Researcher: The target is an N-acetylmuramoyl-L-alanine amidase from Fibrobacter: MHMANYTNSPLVSYVALSPNKTTIRTHAIDTITIHCTAGQMSVESLGTHFANKAVMASSNYGIGKDGRIAMFVPESSRSWCSSNPENDHRAITIEVSSDDKSPYAVYSEAYDSLITLVADVCRRNGITQLRWKHDKSLVGKTDAEGKLLQNLTLHKWFANKACPGEFLEGHMSEIAEKVNALLQH

The starting minibinder is: MKISKKELRRRIKAHVKVLREIYERYGYKGKIDEDAFETAVYASMEDYKNDPYMMKLLEEILAEE

In silico complex, binder last:
């Protein structure tokens, strides 16, 4: 495994470092896991929530209802986000402000910020293409070149939860397509 | 997964560098109070506070700076 130079997104405008993390990753970053907050929140409210040790949860980035982007756990560290240490050690996790009821809809400002943030993360971590098959059985599976067949994962694949909610799950193909278009330029 | 001592030291150094960059960009502007920064580094590594191997590596790394 080659040594990684960790960087963080220049798109971040708010920082609230969470103690709910594992400081040293045990895998290269090769996966994105998008989460819904199940509540239309500001980045400050998300930051207060994840700064509380009793919450025992965090994400690398958060996107507020107004589209501002926050960092809670630097990319050098594993977040506590997806109920699966193996996933979180290889993932950048992003909590996106959403409605608190099905279908957990996301405002356009936050959706647009999500696309831009994921593209930035992919560029800086050598992820040249998002691949989405909507297939839990492909988690961790690689092609003949050793590249992941699917590098987007869902929280609900690892725990009995609605996260990321129907809106984000149903838009994952579009998210991948839009991000991939940005990566080509 | 087992990480070599060399790679682990590199990742701890990368963490310290990232924390300094965050402190400089989003925190107190001007000259960094190095004692306060060192305290923040140890606080950021609280998940390893009971791991003497990790704490020794961190101590060695901070002494090199």
């Amino acid at each position: 495994m080659h040594m990684a130079n960790y960087t963080n997104s220049p798109l971040v405008s708010y920082v609230a470092l969470s103690p709910n993390k594992t400081t040293i990753r045990t895998h290269a970053i090769d996966t994105i896991t998008i989460h819904c907050t199940a509540g239309q929140m500001s980045v400050e409210s998300l930051g207060t929530h994840f700064a509380n040790k009793a919450v025992m949860a965090s994400s690398n980035y958060g996107i507020g209802k107004d589209g501002r982007i926050a960092m809670f756990v630097p990319e050098s560290s594993r977040s506590w986000c997806s109920s699966n240490p193996e996933n979180d050690h290889r993932a950048i996790t992003i909590e996106v402000s959403s409605d608190d009821k099905s279908p957990y809809a996301v405002y356009s400002e936050a959706y647009d910020s999500l696309i831009t943030l994921v593209a930035d993360v992919c560029r800086r971590n050598g992820i040249t293409q998002l691949r989405w098959k909507h297939d839990k059985s492909l988690v961790g599976k690689t092609d003949a070149e050793g590249k992941l067949l699917q590098n987007l994962t869902l929280h609900k694949w690892f725990a009995n939860k609605a996260c990321p909610g129907e809106f984000l799950e149903g838009h994952m193909s579009e998210i991948a397509e839009k991000v991939n278009a940005l990566l080509q330029h | 997964m087992k990480i070599s001592k060399k790679e682990l030291r590199r990742r701890i150094k990368a963490h310290v560098k990232v924390l300094r960059e965050i402190y400089e960009r989003y925190g107190y502007k001007g000259k960094i109070d190095e004692d306060a920064f060192e305290t923040a580094v140890y606080a950021s590594m609280e998940d390893y506070k009971n791991d003497p191997y990790m704490m020794k590596l961190l101590e060695e790394i901070l002494a090199e700076e």

Modeller: Nothing here is measured in a lab; every structure and every effect is a computed prediction.

Researcher: True or false: Y26F, in the binder's first helix, is predicted to cost some binding.

Modeller: False; predicted binding is about the same. The mutation removes the hydroxyl and keeps the ring. Neither version has a reliable placement on the target, so there are no contacts to compare. The starting design remains the parent sequence.

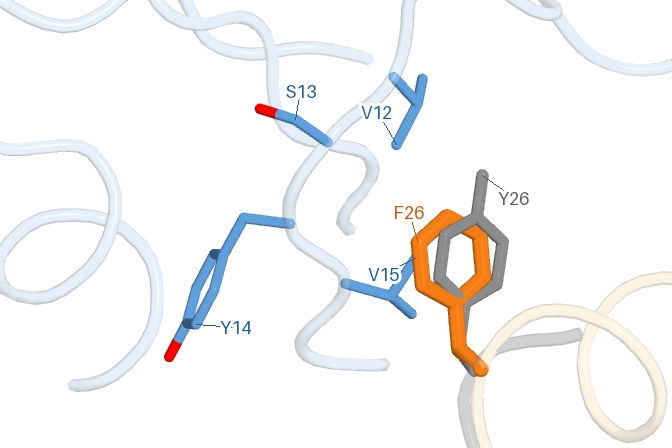
Y26F near target V12, S13, Y14 and V15, with the old side chain gray, the new one orange and target residues blue. Each close-up shows one of several predicted models, with close polar atoms joined by dashes; the text follows the consensus of the predictions, so the two can differ.

Researcher: Is predicted binding stronger or weaker with K6M and E7K in the first helix and E46K in the second?

Modeller: Weaker, so the mutant is dropped. The binder becomes more positive overall, but with no trustworthy pose before or after, contacts can't explain the loss.

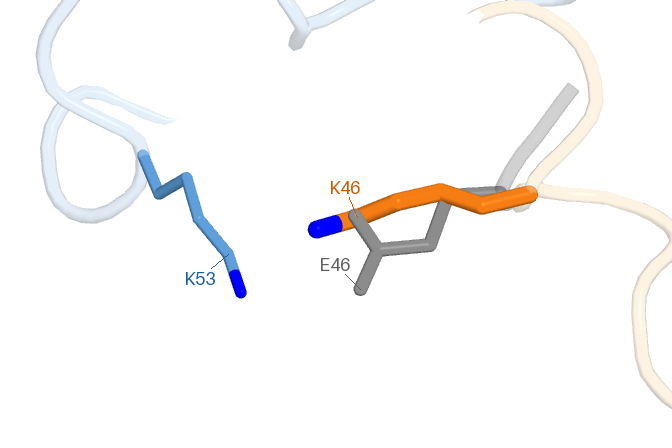
E46K beside target K53.

Researcher: What happens to predicted affinity when M45W and Y48I enter the second helix?

Modeller: It falls, and the parent sequence stays. One position gains a bulky ring while the other loses one. The binder still has no settled position, and the two effects can't be separated.

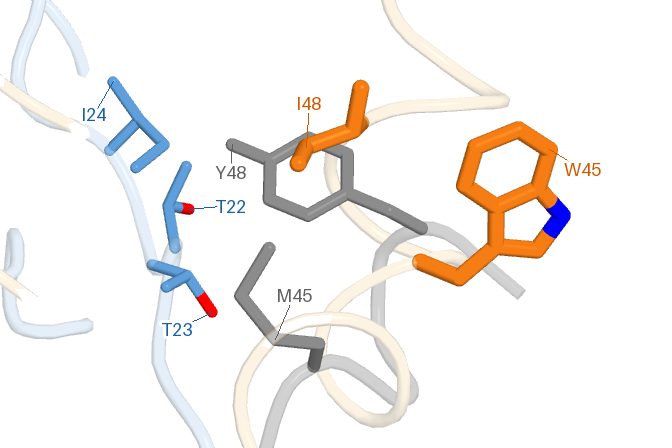
Y48I and M45W with target T22, T23 and I24.

Researcher: True or false: R10A in the first helix, with A40V in the second, would lower predicted binding.

Modeller: False; it gains predicted binding, and a credible pose appears. Yet binder A10 only grazes target A4, and V40 makes no consistent contact. Removing a long charged side chain or adding a small hydrophobic one may help the helices settle, though neither can be credited alone. This mutant becomes the parent sequence.

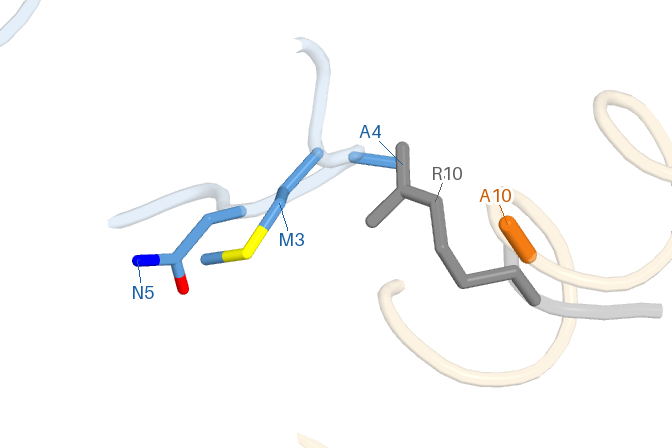
R10A near target M3, A4 and N5.

Researcher: Stronger or weaker for Y48W, in the second helix?

Modeller: Predicted to be weaker, so tyrosine stays. Binder Y48 rests against target T23 and I24 and hydrogen-bonds to the I24 backbone. With tryptophan, the pose becomes uncertain. The larger ring, lacking tyrosine's hydroxyl, probably can't reproduce that fit against the target's loop.

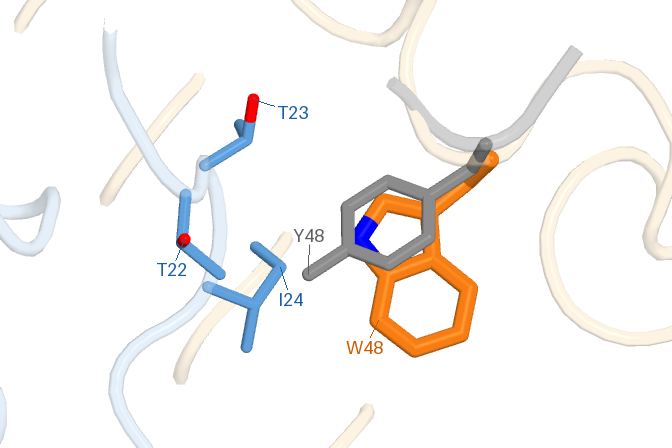
Y48W beside target T22, T23 and I24.

Researcher: What does I22F, in the first helix, do to modelled affinity?

Modeller: It falls, and the mutation is discarded. Binder I22 sits against target M71 and P74, a nonpolar patch suited to an aliphatic side chain. Phenylalanine is also hydrophobic but gives no dependable pose, suggesting that size and shape matter here too.

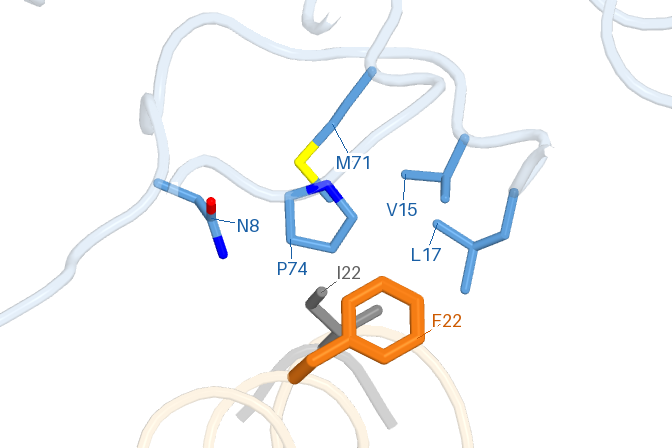
I22F among target N8, V15, L17, M71 and P74.

Researcher: True or false: I12M in the first helix, plus E46L and D47P in the second, would cost predicted binding.

Modeller: True; the predicted loss is large, and no clear pose survives. In the parent sequence, which we keep, I12 touches target I24, E46 forms a salt bridge with target K53, and D47 pairs with target K21 while hydrogen-bonding to target T23 and its backbone. The mutant removes both acids and puts proline in a helix. The proline is a plausible culprit, but it isn't tested alone.

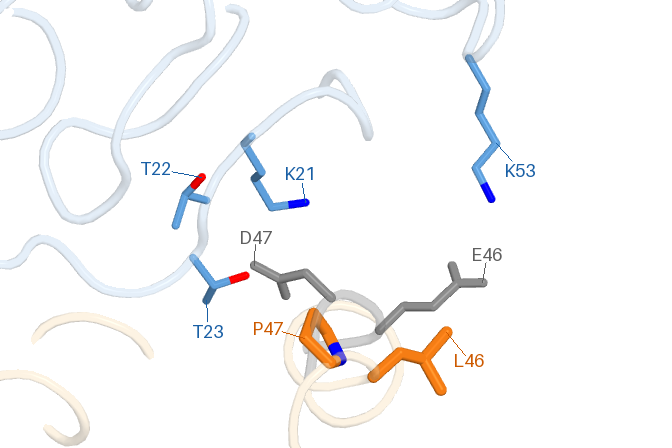
D47P and E46L with target K21, T22, T23 and K53.

Researcher: Which word fits the computed binding of R11W, in the first helix: stronger or weaker?

Modeller: Much weaker, so arginine stays. Binder R11 lies against target I24 and hydrogen-bonds to the backbone of target R25. Arginine combines a flexible, greasy stem with a hydrogen-bonding tip. Rigid tryptophan likely can't do both jobs here, and the mutant has no reliable placement.

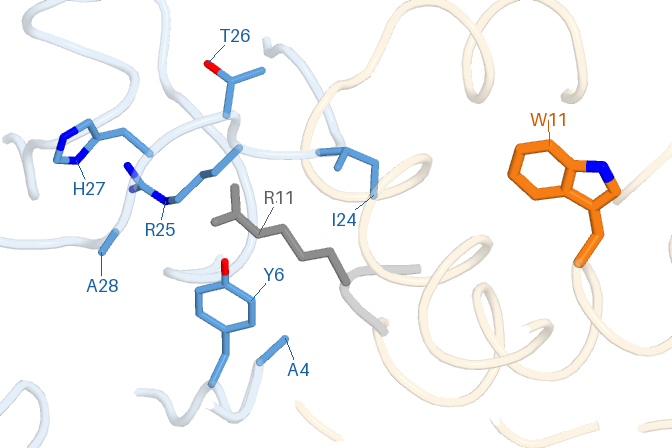
R11W, laid onto the parent's pose, near target Y6, I24, R25 and H27.

Researcher: What happens to predicted affinity with E46M alone, in the second helix?

Modeller: It holds steady. The salt bridge to target K53 disappears, methionine finds no lasting partner, and binder M1 loses touch with target H27. Those contacts therefore seem dispensable. With nothing gained, the parent sequence is unchanged.

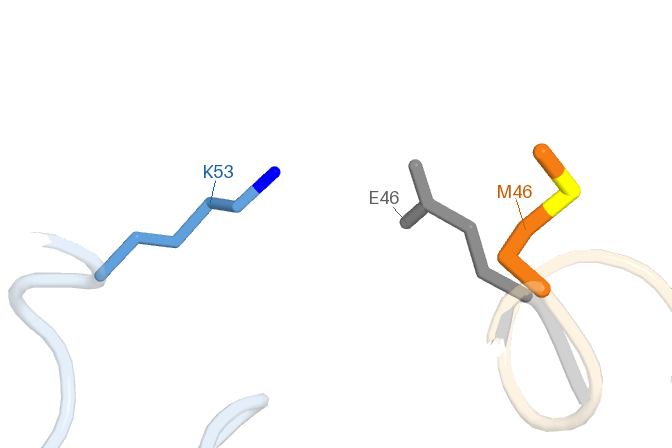
E46M beside target K53.

Researcher: True or false: combining I22E with Y48W is expected to cost binding.

Modeller: True, a great deal in the prediction, and the mutant is dropped with no convincing pose. Y48W already hurts alone, presumably by disturbing the fit at target T23 and I24. Glutamate at binder position 22 may add to that by placing a charge against the nonpolar target M71 and P74.

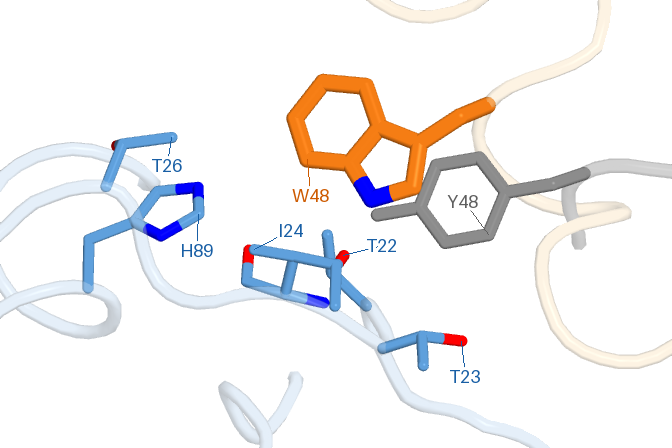
Y48W with target T22, T23, I24, T26 and H89.

Researcher: Is the S44T mutant, changed in the second helix, predicted to bind more strongly or more weakly?

Modeller: Much more strongly. Binder S44 makes backbone hydrogen bonds with target K21 and T23, whereas T44 presses against target I24. Binder L8 also reaches I24, and binder R11 now lies against target Y6 and hydrogen-bonds to it. Binder M45 leaves target T23, and the salt bridges from binder E46 and D47 go. Threonine's extra methyl group plausibly favors a better seating around I24. This is the new parent sequence.

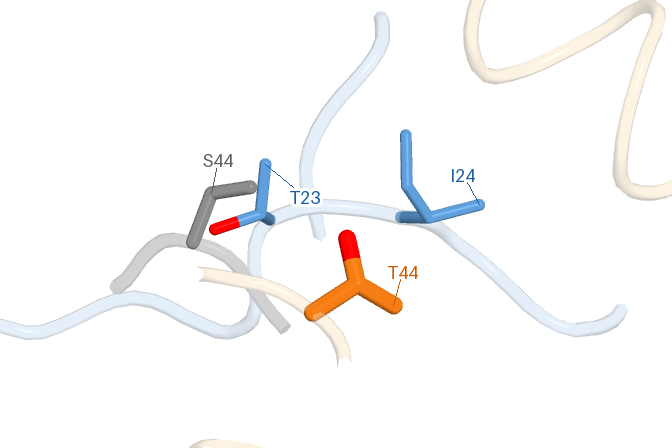
S44T near target T23 and I24, with the old binder laid onto the new pose.

Researcher: How does computed affinity respond to V18I, in the first helix?

Modeller: It falls sharply, so valine stays. Both side chains contact target Y6 and P74, but with isoleucine, binder R11 loses its hydrogen bond to Y6. The space is probably so snug that one more carbon disturbs the neighbors.

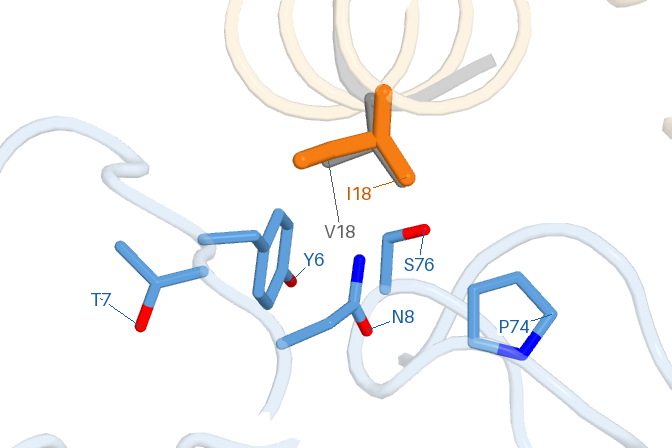
V18I among target Y6, T7, N8, P74 and S76.

Researcher: True or false: D47E, in the second helix, would reduce predicted binding.

Modeller: False; predicted binding is retained. Like aspartate, glutamate touches target T22 and hydrogen-bonds to target T23 and its backbone, and it adds some packing against T23. This spot appears to accept either length of acid. The parent sequence keeps D47.

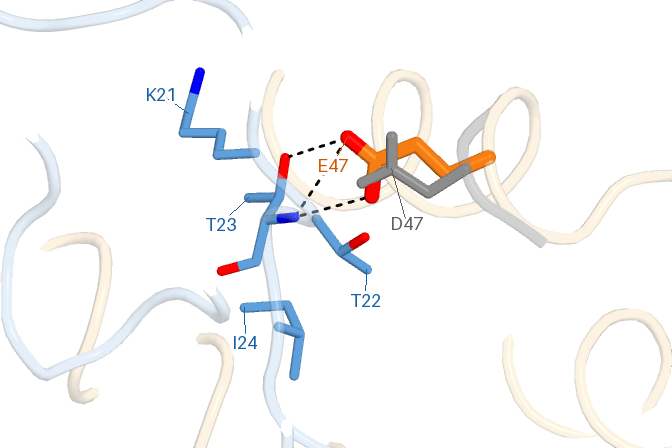
D47E beside target K21, T22, T23 and I24.

Researcher: Stronger or weaker for I12Q, in the first helix?

Modeller: Far weaker in the prediction, and it isn't kept. Binder I12 nestles against target I24, while glutamine leaves the pose unresolved. A polar amide is probably a poor replacement for a branched hydrocarbon against another isoleucine.

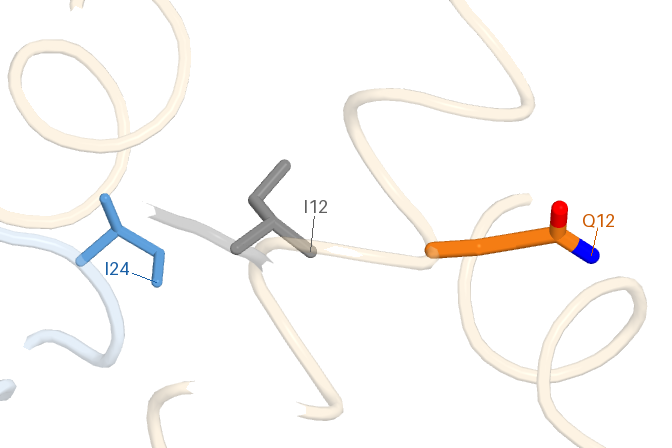
I12Q, laid onto the parent's pose, beside target I24.

Researcher: What happens to modelled affinity when K6E is introduced near the start of the first helix?

Modeller: It rises substantially, making this mutant the parent sequence. Binder K6 lies against target M1, whereas E6 only brushes target H2, so the contacts don't explain the gain. An acid might suit the helix's amino end or relieve repulsion among the binder's nearby lysines and arginines, but that is conjecture.

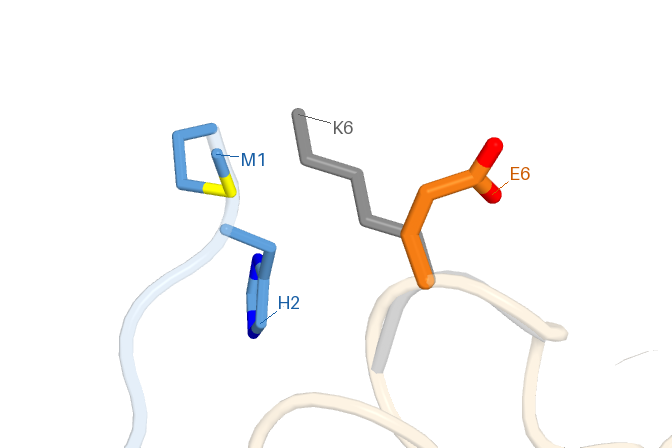
K6E near target M1 and H2.

Researcher: True or false: V18L and Y26D in the first helix, with Y48A in the second, are predicted to cost binding.

Modeller: True; the predicted loss is severe, and the placement becomes unreliable. In the parent sequence, which stays, V18 meets target Y6 and P74, Y26 meets target V15, and Y48 lies against target T22 and T26 while hydrogen-bonding to the I24 backbone. Removing both rings and enlarging the valine could each do harm, but their shares are unknown.

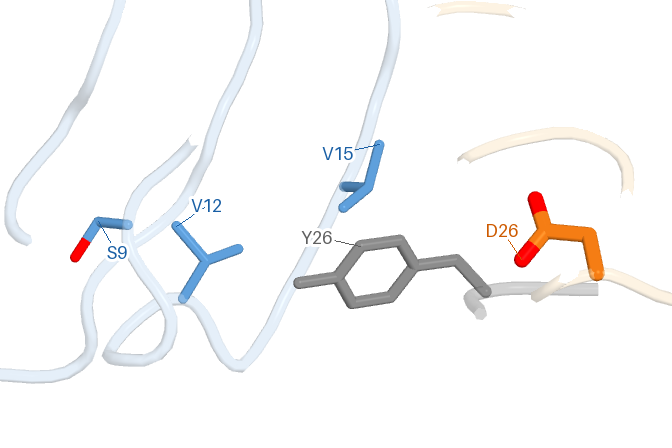
Y26D, laid onto the parent's pose, near target S9, V12 and V15.

Researcher: Is predicted binding stronger or weaker with L19V in the first helix, A36N in a loop and Y53H in the third helix?

Modeller: Stronger, and all three are carried forward. None of these positions contacts the target consistently, before or after. Elsewhere, binder I22 and I32 pick up target L17, and binder Y26 hydrogen-bonds to the backbone of target S9. Binder L8 leaves target I24, and binder D47 loses its bond to the target T23 side chain. The effect seems indirect, perhaps a change in how the helices sit, and can't be assigned to one mutation.

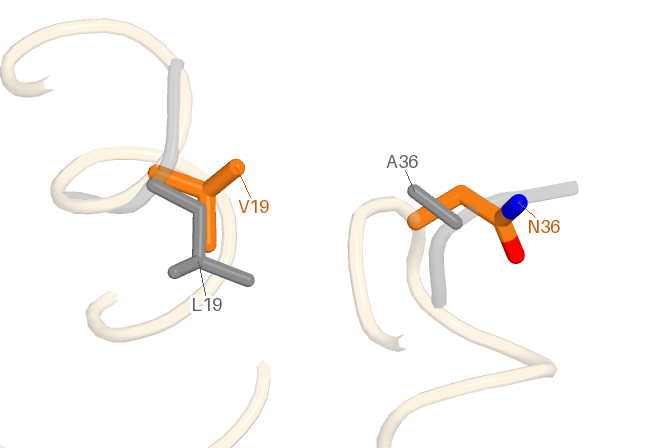
L19V and A36N, with no target residue close enough to be drawn.

Researcher: What does V40W, in the second helix, do to predicted affinity?

Modeller: It falls, so valine stays. Binder V40 by now contacts target I24, while tryptophan meets target T23 instead. Binder L8 and D47 recover the contacts they just lost, but binder V18 leaves target P74, I22 leaves target L17, and Y26 loses its bond to the target S9 backbone. The bulky ring probably shifts the first helix out of position.

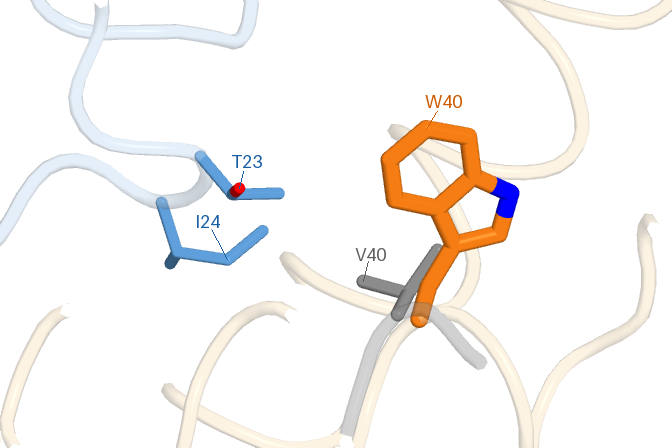
V40W beside target T23 and I24.

Researcher: Which design comes out best overall?

Modeller: The one carrying K6E, R10A, L19V, A36N, A40V, S44T and Y53H. It has a confidently modelled interface and far better predicted binding than the start: MKISKEELRARIKAHVKVVREIYERYGYKGKIDEDNFETVVYATMEDYKNDPHMMKLLEEILAEE

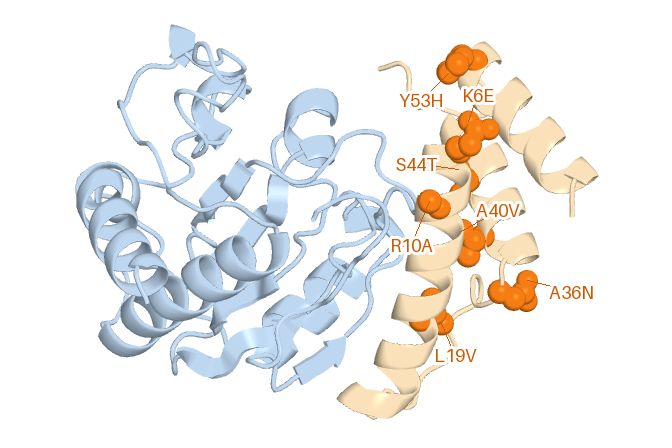
The final complex, with the target pale blue, the binder pale orange and side chains that differ from the start as orange spheres.

Researcher: What does this target want from a binder?

Modeller: The predictions favor compact, branched side chains around target I24, supplied by binder I12, V40 and T44. They favor arginine at binder position 11 and tyrosine at 48, which combine packing with hydrogen bonds to the backbone of that same target loop. R11 also bonds to target Y6, and an acid at binder position 47, aspartate or glutamate, suits target T22 and T23.

Along the first helix, they favor valine at 18 against target Y6 and P74, and isoleucine at 22 against target L17, M71 and P74. Binder H15 bonds to target S76, though it is never varied, and binder Y26 covers target N8, V12 and V15, though its role isn't isolated in this pose. Glutamate is preferred to lysine at binder position 6 for unclear reasons, while the salt bridge to target K53 appears unnecessary.

The main thing to avoid is extra bulk at the binder's close-fitting positions: tryptophan at 11, 40 or 48, phenylalanine at 22 and even isoleucine at 18 all lower predicted binding, as does polar glutamine at 12.